Target, 4a-hydroxytetrahydrobiopterin dehydratase from Flavobacteriales: MNTHGLNKSLKNLKYNWKIIDNKIQIKVEFKDFVTAFEFMQEISKECIRINHHPNWTNSYNKLKISLFTHDLQKITDLDFKLAKIIDHKLSEYKI

Starting antibody Fv (heavy chain H: and light chain L:, each numbered sequentially; target residues carry no prefix): VH: QVQLVQSGPEVKKPGASVKVSCKASGYTFTDYDISWVRQAPGQGLEWLGWINPNSGNTNYAQKFQGRVTMTTDTSTSTASMELRSLRSDDTAVYYCARLLMRYKDDDGYYSRGELGPWGQGTLVTVSS VL: DIQMTQSPVSLSASVGDRVTITCRASQSVDGNLNWYQQKPGRAPKLLIYYAFLLKTGGPSRFSGRGSETEFSLTISSLQPEDFATYYCQQDESYPFTFGQGTKLEIK

Predicted starting complex, target first:
């Protein structure tokens, strides 16, 4: 996937996803820890279902999510599929 | 907790207009669009349109274009829907609902899907 | 306008049954398909959006499948509180349109 294809796929996402260190990444701030953890639990169900998992860091109400296809050492359509799921789930929350 | 509370039932004659209000609480009113959906007795659901409380932008279903006006008052967190030139087949329960937010491109915002909660509904009866 | 057709219009089932309701769009809606539950005298409630995403807090026995024009809602083990009318809705293009509803009766 060339730079133009990556940028086009990013524009199809609702929230502020960026390409950082050859990964697609978003930083999200929730109301509190309970809400951030609930969101992670909801996303984990989808990660299991599609067998694709993020690298993420949670500190209290803050969540950083990085998506990358390790087996192929690049960003793939599967990363954007999970990003789209994350985008849809985020629309349930004030962030 | 998010809550939408609608104005009370209305009885109108054909040719009149009705205005239904929807007061929002428990969230930042301007963050989400407000949708209006109706349900005639014993019938399914029919979408009328939505309004963006921040910009005032609207999208009306073509069927109601020219007869419906949606407005918001951000100082009171209230959305309103006015339906004009009423006829008997406008008899329905009218609901407001908060939409899930979706953006289609850089030039505009498009909201999709009724997140809820929905308002409790307002019965509008149009009869002679 | 995109026509949404649900099947069946009504059905009866026993507690514990697996129930599937289908929804067909007259043209592709991609994955932009929502499912609502409505009990008598109550406002509809969002169950599933984007074809398969369960609304947070919703019961895990509900699941959605499909894409493009053919979608289904499945209840894996029917409970007494699932007596309701279920509506699908497309939100791919304006106007947003609903299916005619499926009334589920528990026996």
């Amino acid at each position: 996937m060339n730079t133009h294809g990556l940028n086009k796929s990013l524009k199809n996402l609702k929230y502020n996803w960026k390409i950082i260190d050859n990964k697609i990444q978003i930083k999200v701030e929730f109301k509190d820890f309970v809400t951030a953890f609930e969101f992670m639990q909801e996303i984990s169900k989808e990660c299991i279902r599609i067998n694709h998992h993020p690298n993420w860091t949670n500190s209290y109400n803050k969540l950083k999510i990085s998506l990358f296809t390790h087996d192929l050492q690049k960003i793939t359509d599967l990363d954007f599929k999970l990003a789209k799921i994350i985008d849809h789930k985020l629309s349930e929350y004030k962030i | 907790q998010v809550q939408l509370v609608q104005s009370g039932p209305e009885v109108k004659k054909p040719g009149a207009s009705v205005k239904v209000s929807c007061k929002a609480s428990g969230y930042t009113f301007t963050d989400y669009d407000i949708s209006w959906v109706r349900q005639a007795p014993g019938q399914g659901l029919e979408w009328l349109g939505w309004i963006n409380p921040n910009s005032g932008n609207t999208n009306y279903a073509q069927k109601f274009q020219g007869r419906v006006t949606m407005t918001t008052d951000t100082s009171t967190s209230t959305a309103s829907m006015e339906l004009r030139s009423l006829r008997s087949d406008d008899t329905a329960v009218y609901y407001c609902a908060r939409l899930l937010m979706r953006y289609k491109d850089d030039d505009g915002y498009y909201s999709r899907g009724e997140l809820g909660p929905w308002g409790q509904g307002t019965l509008v009866t149009v009869s002679s | 306008d995109i026509q949404m057709t649900q099947s069946p219009v009504s059905l009866s089932a026993s507690v514990g049954d697996r129930v599937t309701i289908t929804c067909r769009a007259s043209q592709s809606v991609d994955g932009n398909l929502n499912w609502y539950q409505q009990k008598p005298g109550r406002a509809p409630k969002l169950l599933i959006y984007y074809a398969f995403l369960l609304k947070t807090g919703g019961p895990s026995r509900f699941s959605g499948r499909g894409s493009e024009t053919e979608f289904s809602l499945t209840i894996s083990s029917l409970q007494p509180e699932d007596f309701a009318t279920y509506y699908c809705q497309q939100d791919e293009s304006y106007p947003f349109t609903f299916g005619q509803g499926t009334k589920l009766e528990i026996k």

Every structure and binding outcome here came from a computed prediction of the interface, and none was measured.

## Design 1

H:Leu100Ser/L:Tyr50Phe was made on the starting Fv, the first reference. H:Leu100 had rested against Ser91 and Glu92, and L:Tyr50 against Lys84 and His88. The pair seemed to diminish predicted affinity greatly. No reliable pose emerged, so the lost leucine bulk and the lost tyrosine hydroxyl could not be judged separately.

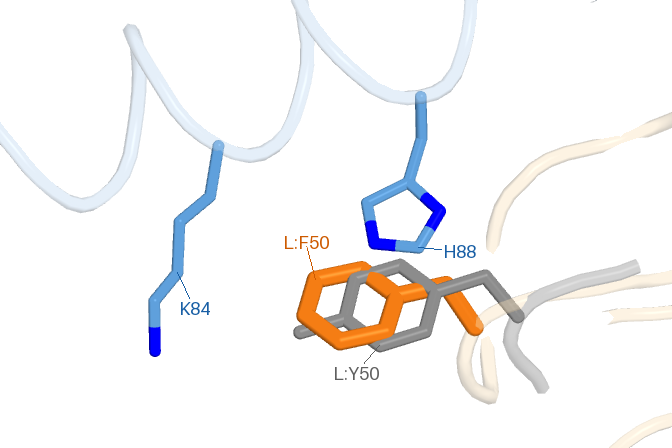
L:Tyr50Phe beside Lys84 and His88, with the old side chain gray, the new one orange and target residues blue. Throughout, dashed lines are the polar contacts of just the one model drawn; some don't hold up in repeat predictions, and the text doesn't count them.

## Design 2

L:Tyr50Phe/L:Leu54Gln altered the same ring and a leucine whose backbone hydrogen-bonded to Lys89. The change seemed to hurt modelled binding badly. The Fv could not be placed with confidence, leaving the cause open.

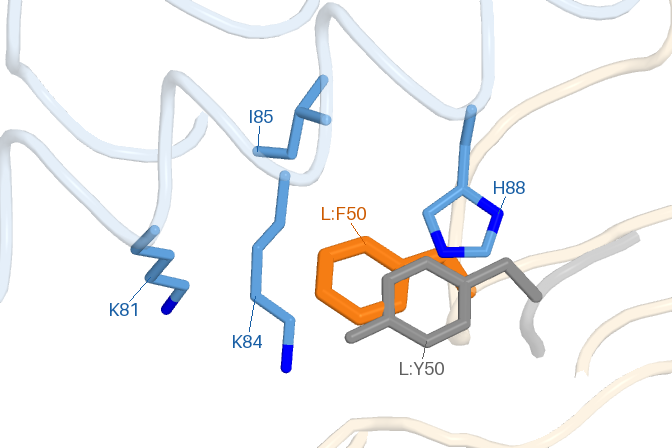
L:Tyr50Phe with Lys81, Lys84, Ile85 and His88.

## Design 3

H:Tyr32Pro/L:Leu54Pro replaced a tyrosine that grazed Glu92, Tyr93 and Lys94, and the leucine bonded to Lys89. The change sharply decreased predicted affinity. The pose was uncertain; proline restricts the backbone and may have distorted either loop.

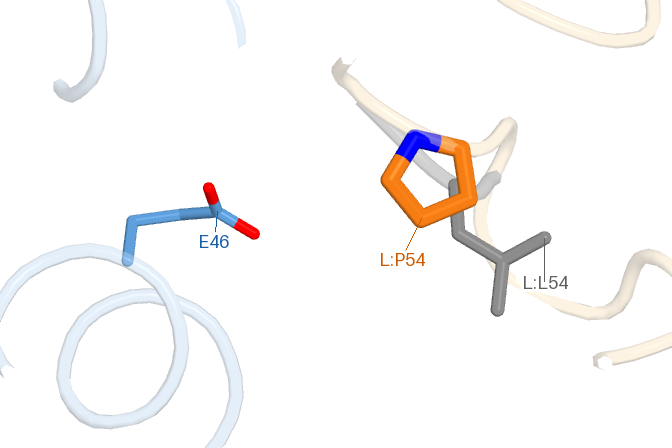
L:Leu54Pro with Glu46.

## Design 4

H:Met101Trp/L:Lys55Arg enlarged two residues in light contact, the methionine with Lys14 and Ser91, the lysine with Lys89 and Glu92. The computed binding verdict was much worse. No dependable pose remained, and crowding by either larger side chain was only a guess.

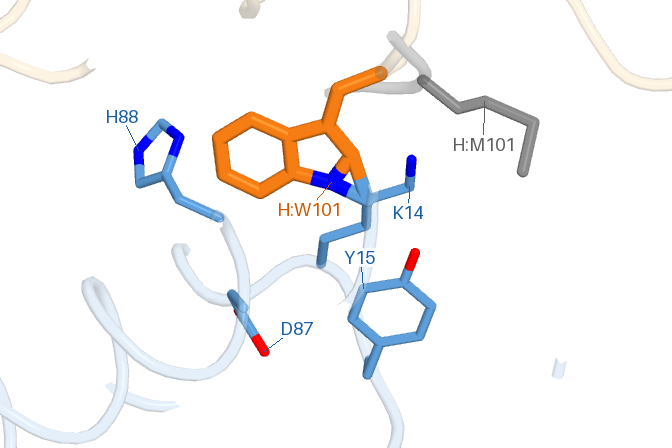
H:Met101Trp with Lys14, Tyr15, Asp87 and His88.

## Design 5

H:Arg102Pro/L:Leu54Ser changed an arginine without lasting target contact and, again, the leucine bonded to Lys89. The target was predicted to be bound far worse than by the reference. Placement was unreliable, possibly because proline reshaped CDR-H3, though the serine could also have contributed.

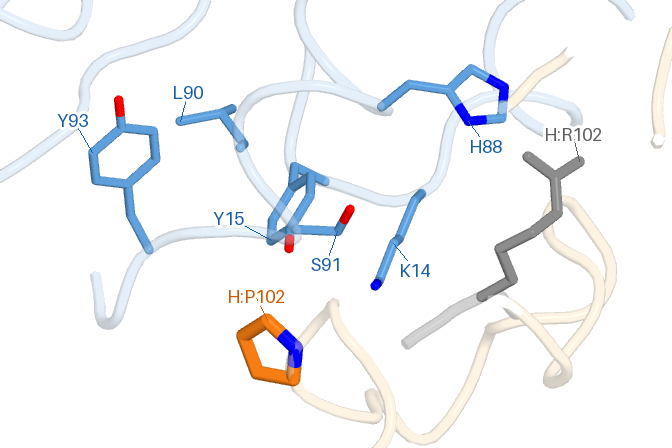
H:Arg102Pro laid onto the reference pose, with Lys14, Tyr15, His88 and Ser91 among the residues shown.

## Design 6

H:Glu114Trp/L:Gly31Glu replaced two residues that made no consistent contact with the target. Predicted binding improved, and this design became the reference.

H:Trp114 hydrogen-bonded to Ser91, while L:Glu31 found no steady partner. L:Lys55 settled against Glu92. The H:Asp31 salt bridge to Lys94 disappeared, as did the packing of H:Tyr103 on Lys14 and L:Leu53 on His88. An indole offers a hydrogen-bond donor on a broad surface, and removing a negative charge near Glu92 may have eased repulsion, but neither edit was tested alone.

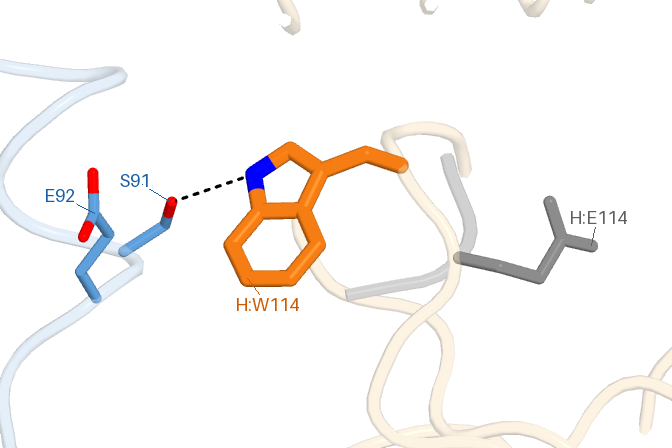
H:Glu114Trp with Ser91 and Glu92, the old binder laid onto the new pose.

## Design 7

H:Trp114Gln/L:Tyr49Leu replaced the new partner of Ser91 and a framework tyrosine that lay against His88, Lys89 and Glu92, hydrogen-bonding to the last. The pair seemed to diminish predicted affinity severely. No trustworthy pose was found. Losing both aromatic surfaces was a plausible cause, and leucine had no hydroxyl to offer Glu92.

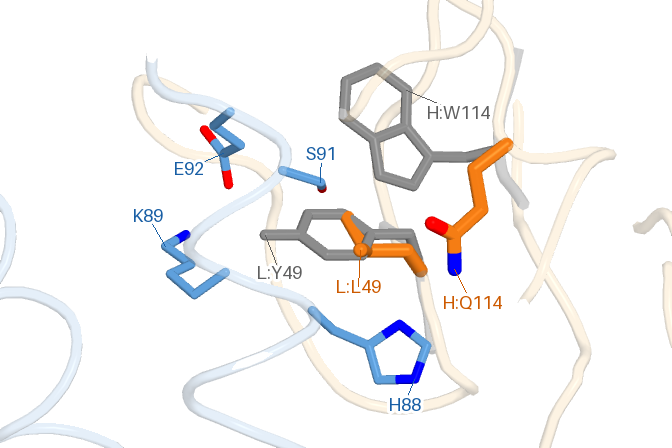
L:Tyr49Leu and H:Trp114Gln laid onto the reference pose, with His88, Lys89, Ser91 and Glu92.

## Design 8

H:Tyr103Asp/L:Tyr49Arg put charges in place of a tyrosine touching Asn12 and the tyrosine bonded to Glu92. The change seemed to hurt computed binding greatly. The interface was left unresolved. Arginine might have paired with Glu92, but may also have been repelled by Lys89; the aspartate's share was unknown.

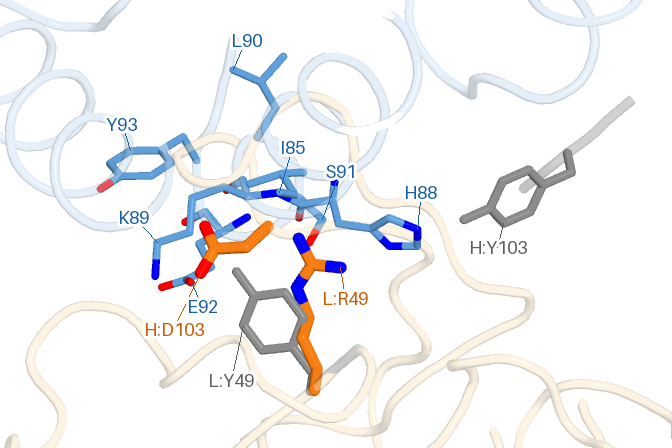
L:Tyr49Arg and H:Tyr103Asp laid onto the reference pose, with target residues including His88, Lys89 and Glu92.

## Design 9

H:Lys104Trp/L:Phe52Trp replaced a lysine that brushed Lys11 and a phenylalanine lying against Arg49 and Ile85. The change decreased predicted affinity by a wide margin. The model gave no firm pose; an indole may have been too large beside Arg49.

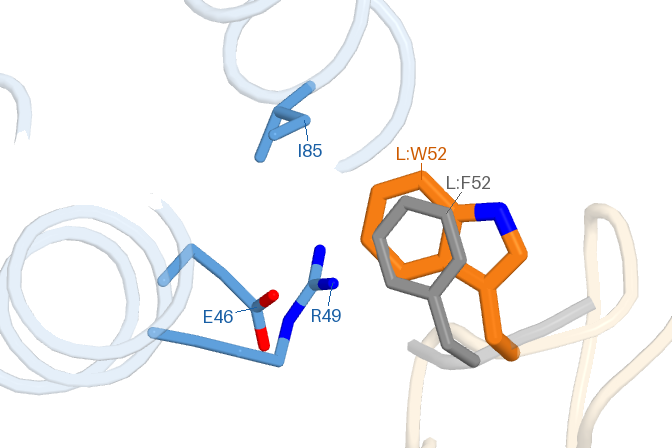
L:Phe52Trp with Glu46, Arg49 and Ile85.

## Design 10

H:Lys104Arg/H:Trp114Ser changed the lysine near Lys11 and the tryptophan bonded to Ser91. The verdict on predicted binding was worse.

The pose shifted, and neither new residue kept a stable contact. H:Leu100 gained Glu92 and L:Leu53 regained His88, but L:Lys55 left Glu92 and a salt bridge from H:Asp106 to Lys11 broke. Serine was probably too short to reach Ser91.

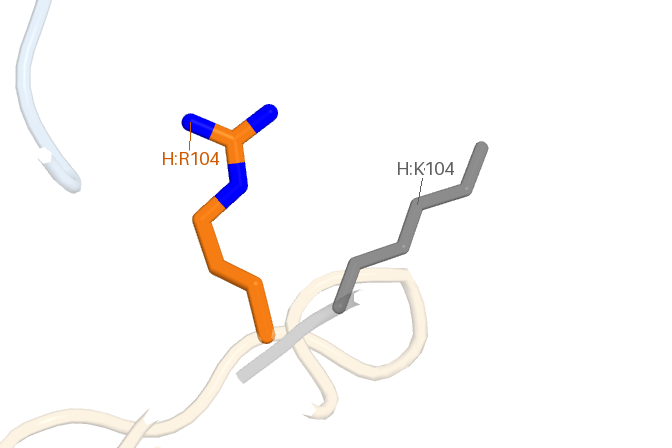
H:Lys104Arg, the old binder laid onto the new pose, with no target residue near enough to draw.

## Design 11

L:Tyr50Phe/L:Phe52His edited two CDR-L2 rings, the first touching Lys84 and His88, the second Arg49 and Ile85. The target was predicted to be bound better than by the reference, and both edits were carried forward.

L:Phe50 kept its neighbours and added Ile85, while L:His52 retained only Arg49. H:Arg102 gained a backbone hydrogen bond to Lys14, H:Tyr103 returned to Lys14, and L:Leu53 returned to His88. The H:Asp106 bridge to Lys11 and the L:Thr56 contact with Glu42 were lost. A less polar ring may have suited Ile85, and a more polar one Arg49. Since L:Tyr50Phe had also appeared in two poor designs, the accompanying residues evidently mattered.

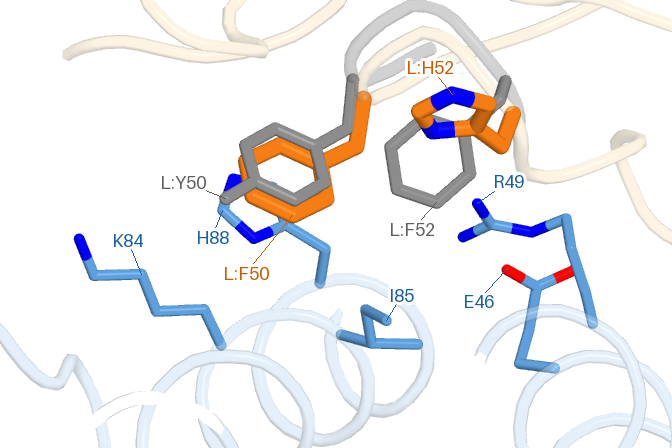
L:Tyr50Phe and L:Phe52His with Glu46, Arg49, Lys84, Ile85 and His88.

## Design 12

H:Met101Thr/L:Thr56Glu replaced a methionine now nestled against Lys14, His88 and Ser91, and a threonine hydrogen-bonded to Lys89 and Glu92. The pair seemed to diminish modelled affinity steeply. No convincing pose survived. Glutamate may have been repelled by Glu92, and threonine lacked methionine's reach.

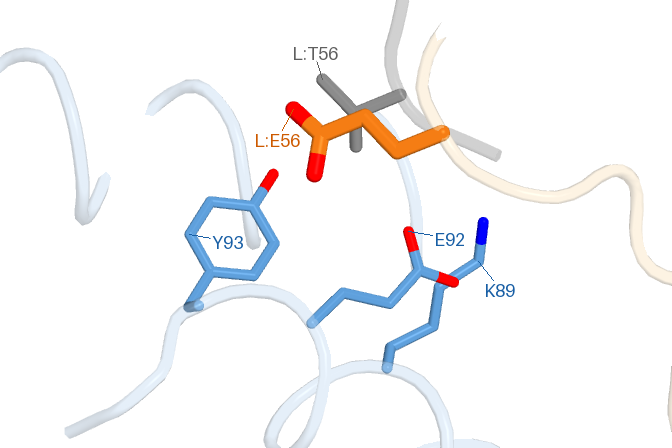
L:Thr56Glu with Lys89, Glu92 and Tyr93.

## Design 13

H:Trp114Phe/L:Phe50Gly changed the indole that bonded to Ser91 and leaned on Glu92, and the ring covering Lys84, Ile85 and His88. The change seemed to hurt predicted binding heavily.

H:Phe114 only skimmed His88 and Ser91, and L:Gly50 hardly reached His88. H:Arg102 and H:Tyr103 lost Lys14, and H:Met101 traded Ser91 for Asp87. A new salt bridge from L:Glu31 to Arg49 apparently could not offset the missing ring and hydrogen-bond donor.

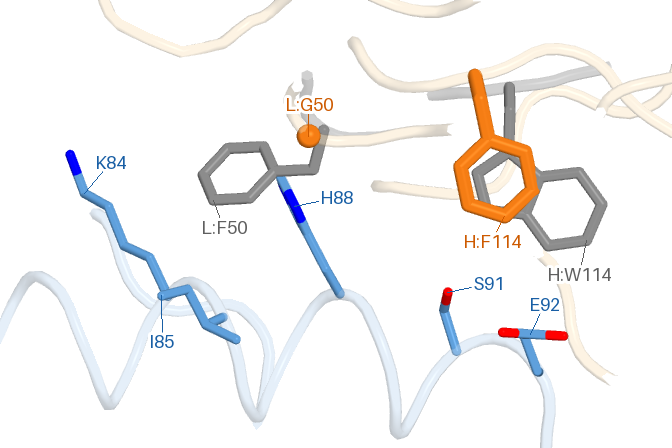
L:Phe50Gly and H:Trp114Phe with Lys84, Ile85, His88, Ser91 and Glu92.

## Design 14

H:Tyr103Met/L:Phe50Leu replaced the ring on Lys14 and the ring on Lys84, Ile85 and His88. The change decreased predicted affinity.

L:Leu50 lost Lys84, and H:Met103 moved to Asn12 and Leu13. The backbone bond to Lys14 passed from H:Arg102 to H:Leu100, H:Met101 exchanged Ser91 for Asp87, and H:Trp114 lost its bond to Ser91. Hydrophobic character alone seemed an incomplete substitute for a flat ring at one or both sites.

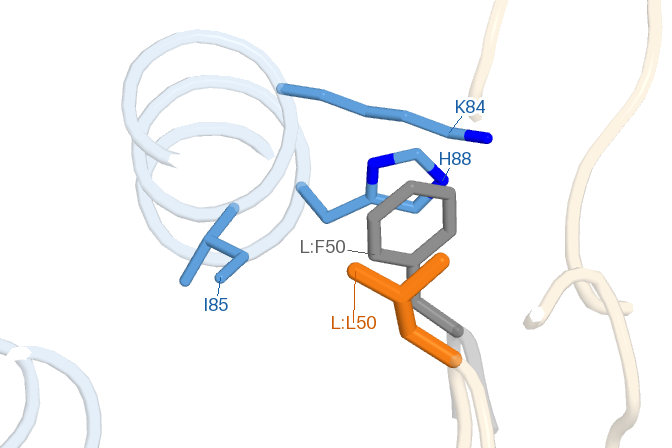
L:Phe50Leu with Lys84, Ile85 and His88.

## Design 15

H:Trp114Asn/L:Leu53Phe changed the tryptophan at Ser91 and Glu92, and a leucine touching Glu46 and His88. The computed binding verdict was far worse. Without a credible pose, asparagine's short reach and crowding by phenylalanine both remained possible causes.

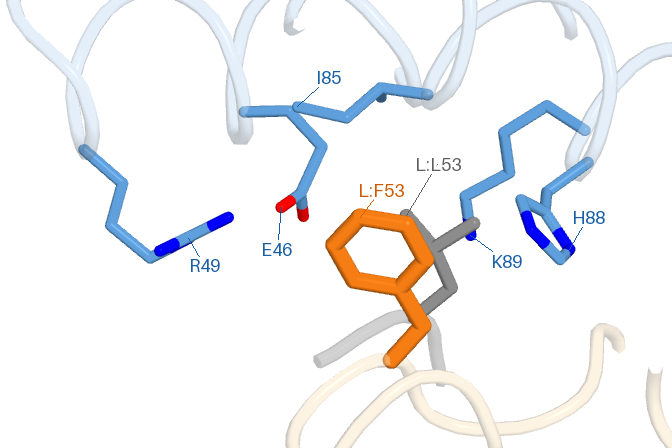
L:Leu53Phe with Glu46, Arg49, Ile85, His88 and Lys89.

## Design 16

L:His52Trp/L:Thr56Tyr enlarged the histidine on Arg49 and the threonine bonded to Lys89 and Glu92. The target was expected to be bound much worse than by the reference. The Fv had no well-defined placement, as in the earlier design carrying L:Trp52, which suggested limited room at one or both positions.

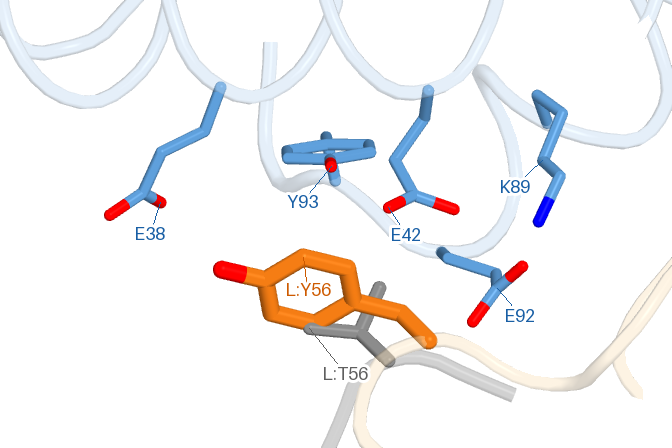
L:Thr56Tyr with Glu38, Glu42, Lys89, Glu92 and Tyr93.

## Design 17

H:Met101Lys/L:Thr56His replaced the methionine on Lys14, His88 and Ser91, and the same hydrogen-bonding threonine. Modelled binding deteriorated.

H:Lys101 made only a backbone bond to Lys14. H:Arg102 lost its own bond there and touched His88, and H:Tyr103 gained Asn12. L:His56 kept the backbone bond to Glu92 but exchanged the side-chain bonds to Lys89 and Glu92 for packing and a hydrogen bond with Glu38. These gains probably did not repay the lost methionine packing and threonine bonds.

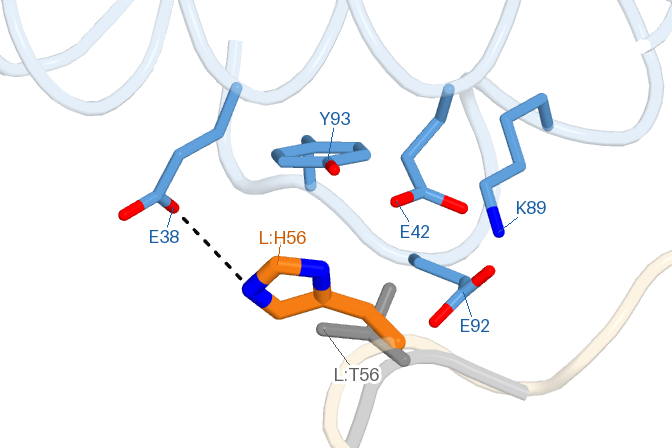
L:Thr56His with Glu38, Glu42, Lys89, Glu92 and Tyr93.

## Design 18

H:Tyr32Asn/L:Leu54Gln changed a tyrosine by now without persistent contact and the leucine whose backbone bonded to Lys89. The pair seemed to enhance predicted affinity, and both edits were kept.

L:Gln54 preserved the backbone bond, H:Asn32 made no steady contact, and H:Met101 added Asp87. These contacts did not clearly explain the gain. L:Phe50 and L:Gln54, unfavourable together in design 2, were accommodated in this background.

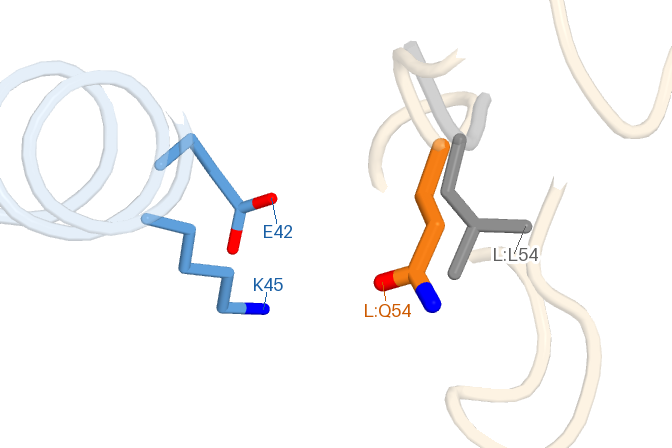
L:Leu54Gln with Glu42 and Lys45.

## Final design

Design 18 was the overall best. It carried H:Tyr32Asn/H:Glu114Trp/L:Gly31Glu/L:Tyr50Phe/L:Phe52His/L:Leu54Gln and was predicted to bind far better than the start, with a confidently modelled interface.

Final sequence: VH: QVQLVQSGPEVKKPGASVKVSCKASGYTFTDNDISWVRQAPGQGLEWLGWINPNSGNTNYAQKFQGRVTMTTDTSTSTASMELRSLRSDDTAVYYCARLLMRYKDDDGYYSRGWLGPWGQGTLVTVSS VL: DIQMTQSPVSLSASVGDRVTITCRASQSVDENLNWYQQKPGRAPKLLIYFAHLQKTGGPSRFSGRGSETEFSLTISSLQPEDFATYYCQQDESYPFTFGQGTKLEIK

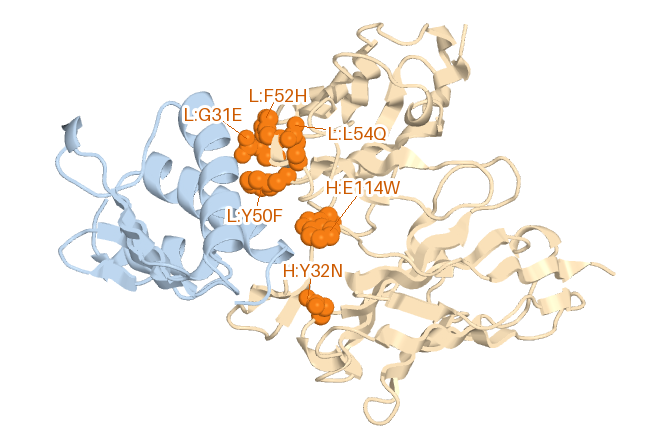
The final complex, with the target pale blue, the binder pale orange and side chains that differ from the start as orange spheres.

The predictions favored a binder that covered the target from Lys84 to Glu92 with aromatic rings and well-placed hydrogen-bond donors. L:Phe50 lay over Lys84, Ile85 and His88; L:Tyr49 spanned His88 and Lys89 and bonded to Glu92; and H:Trp114 bonded to Ser91 while resting on Glu92. The small hydroxyl-bearing L:Thr56 bonded to Lys89, Glu92 and Tyr93, and the positive L:Lys55 formed a salt bridge with Glu92.

Around these, the models favored aliphatic packing from L:Leu53, H:Leu100 and H:Met101, a compact polar ring at L:His52 bonding to Arg49, and H:Tyr103 against Lys14. L:Gln54 and H:Arg102 contributed backbone bonds.

They disfavored designs that removed the rings at L:49, L:50 or H:103, shrank H:Trp114, replaced H:Met101, enlarged L:52, L:53 or L:56, or put proline in the binding loops. Because every edit came in a pair, these preferences remained inferences from combinations.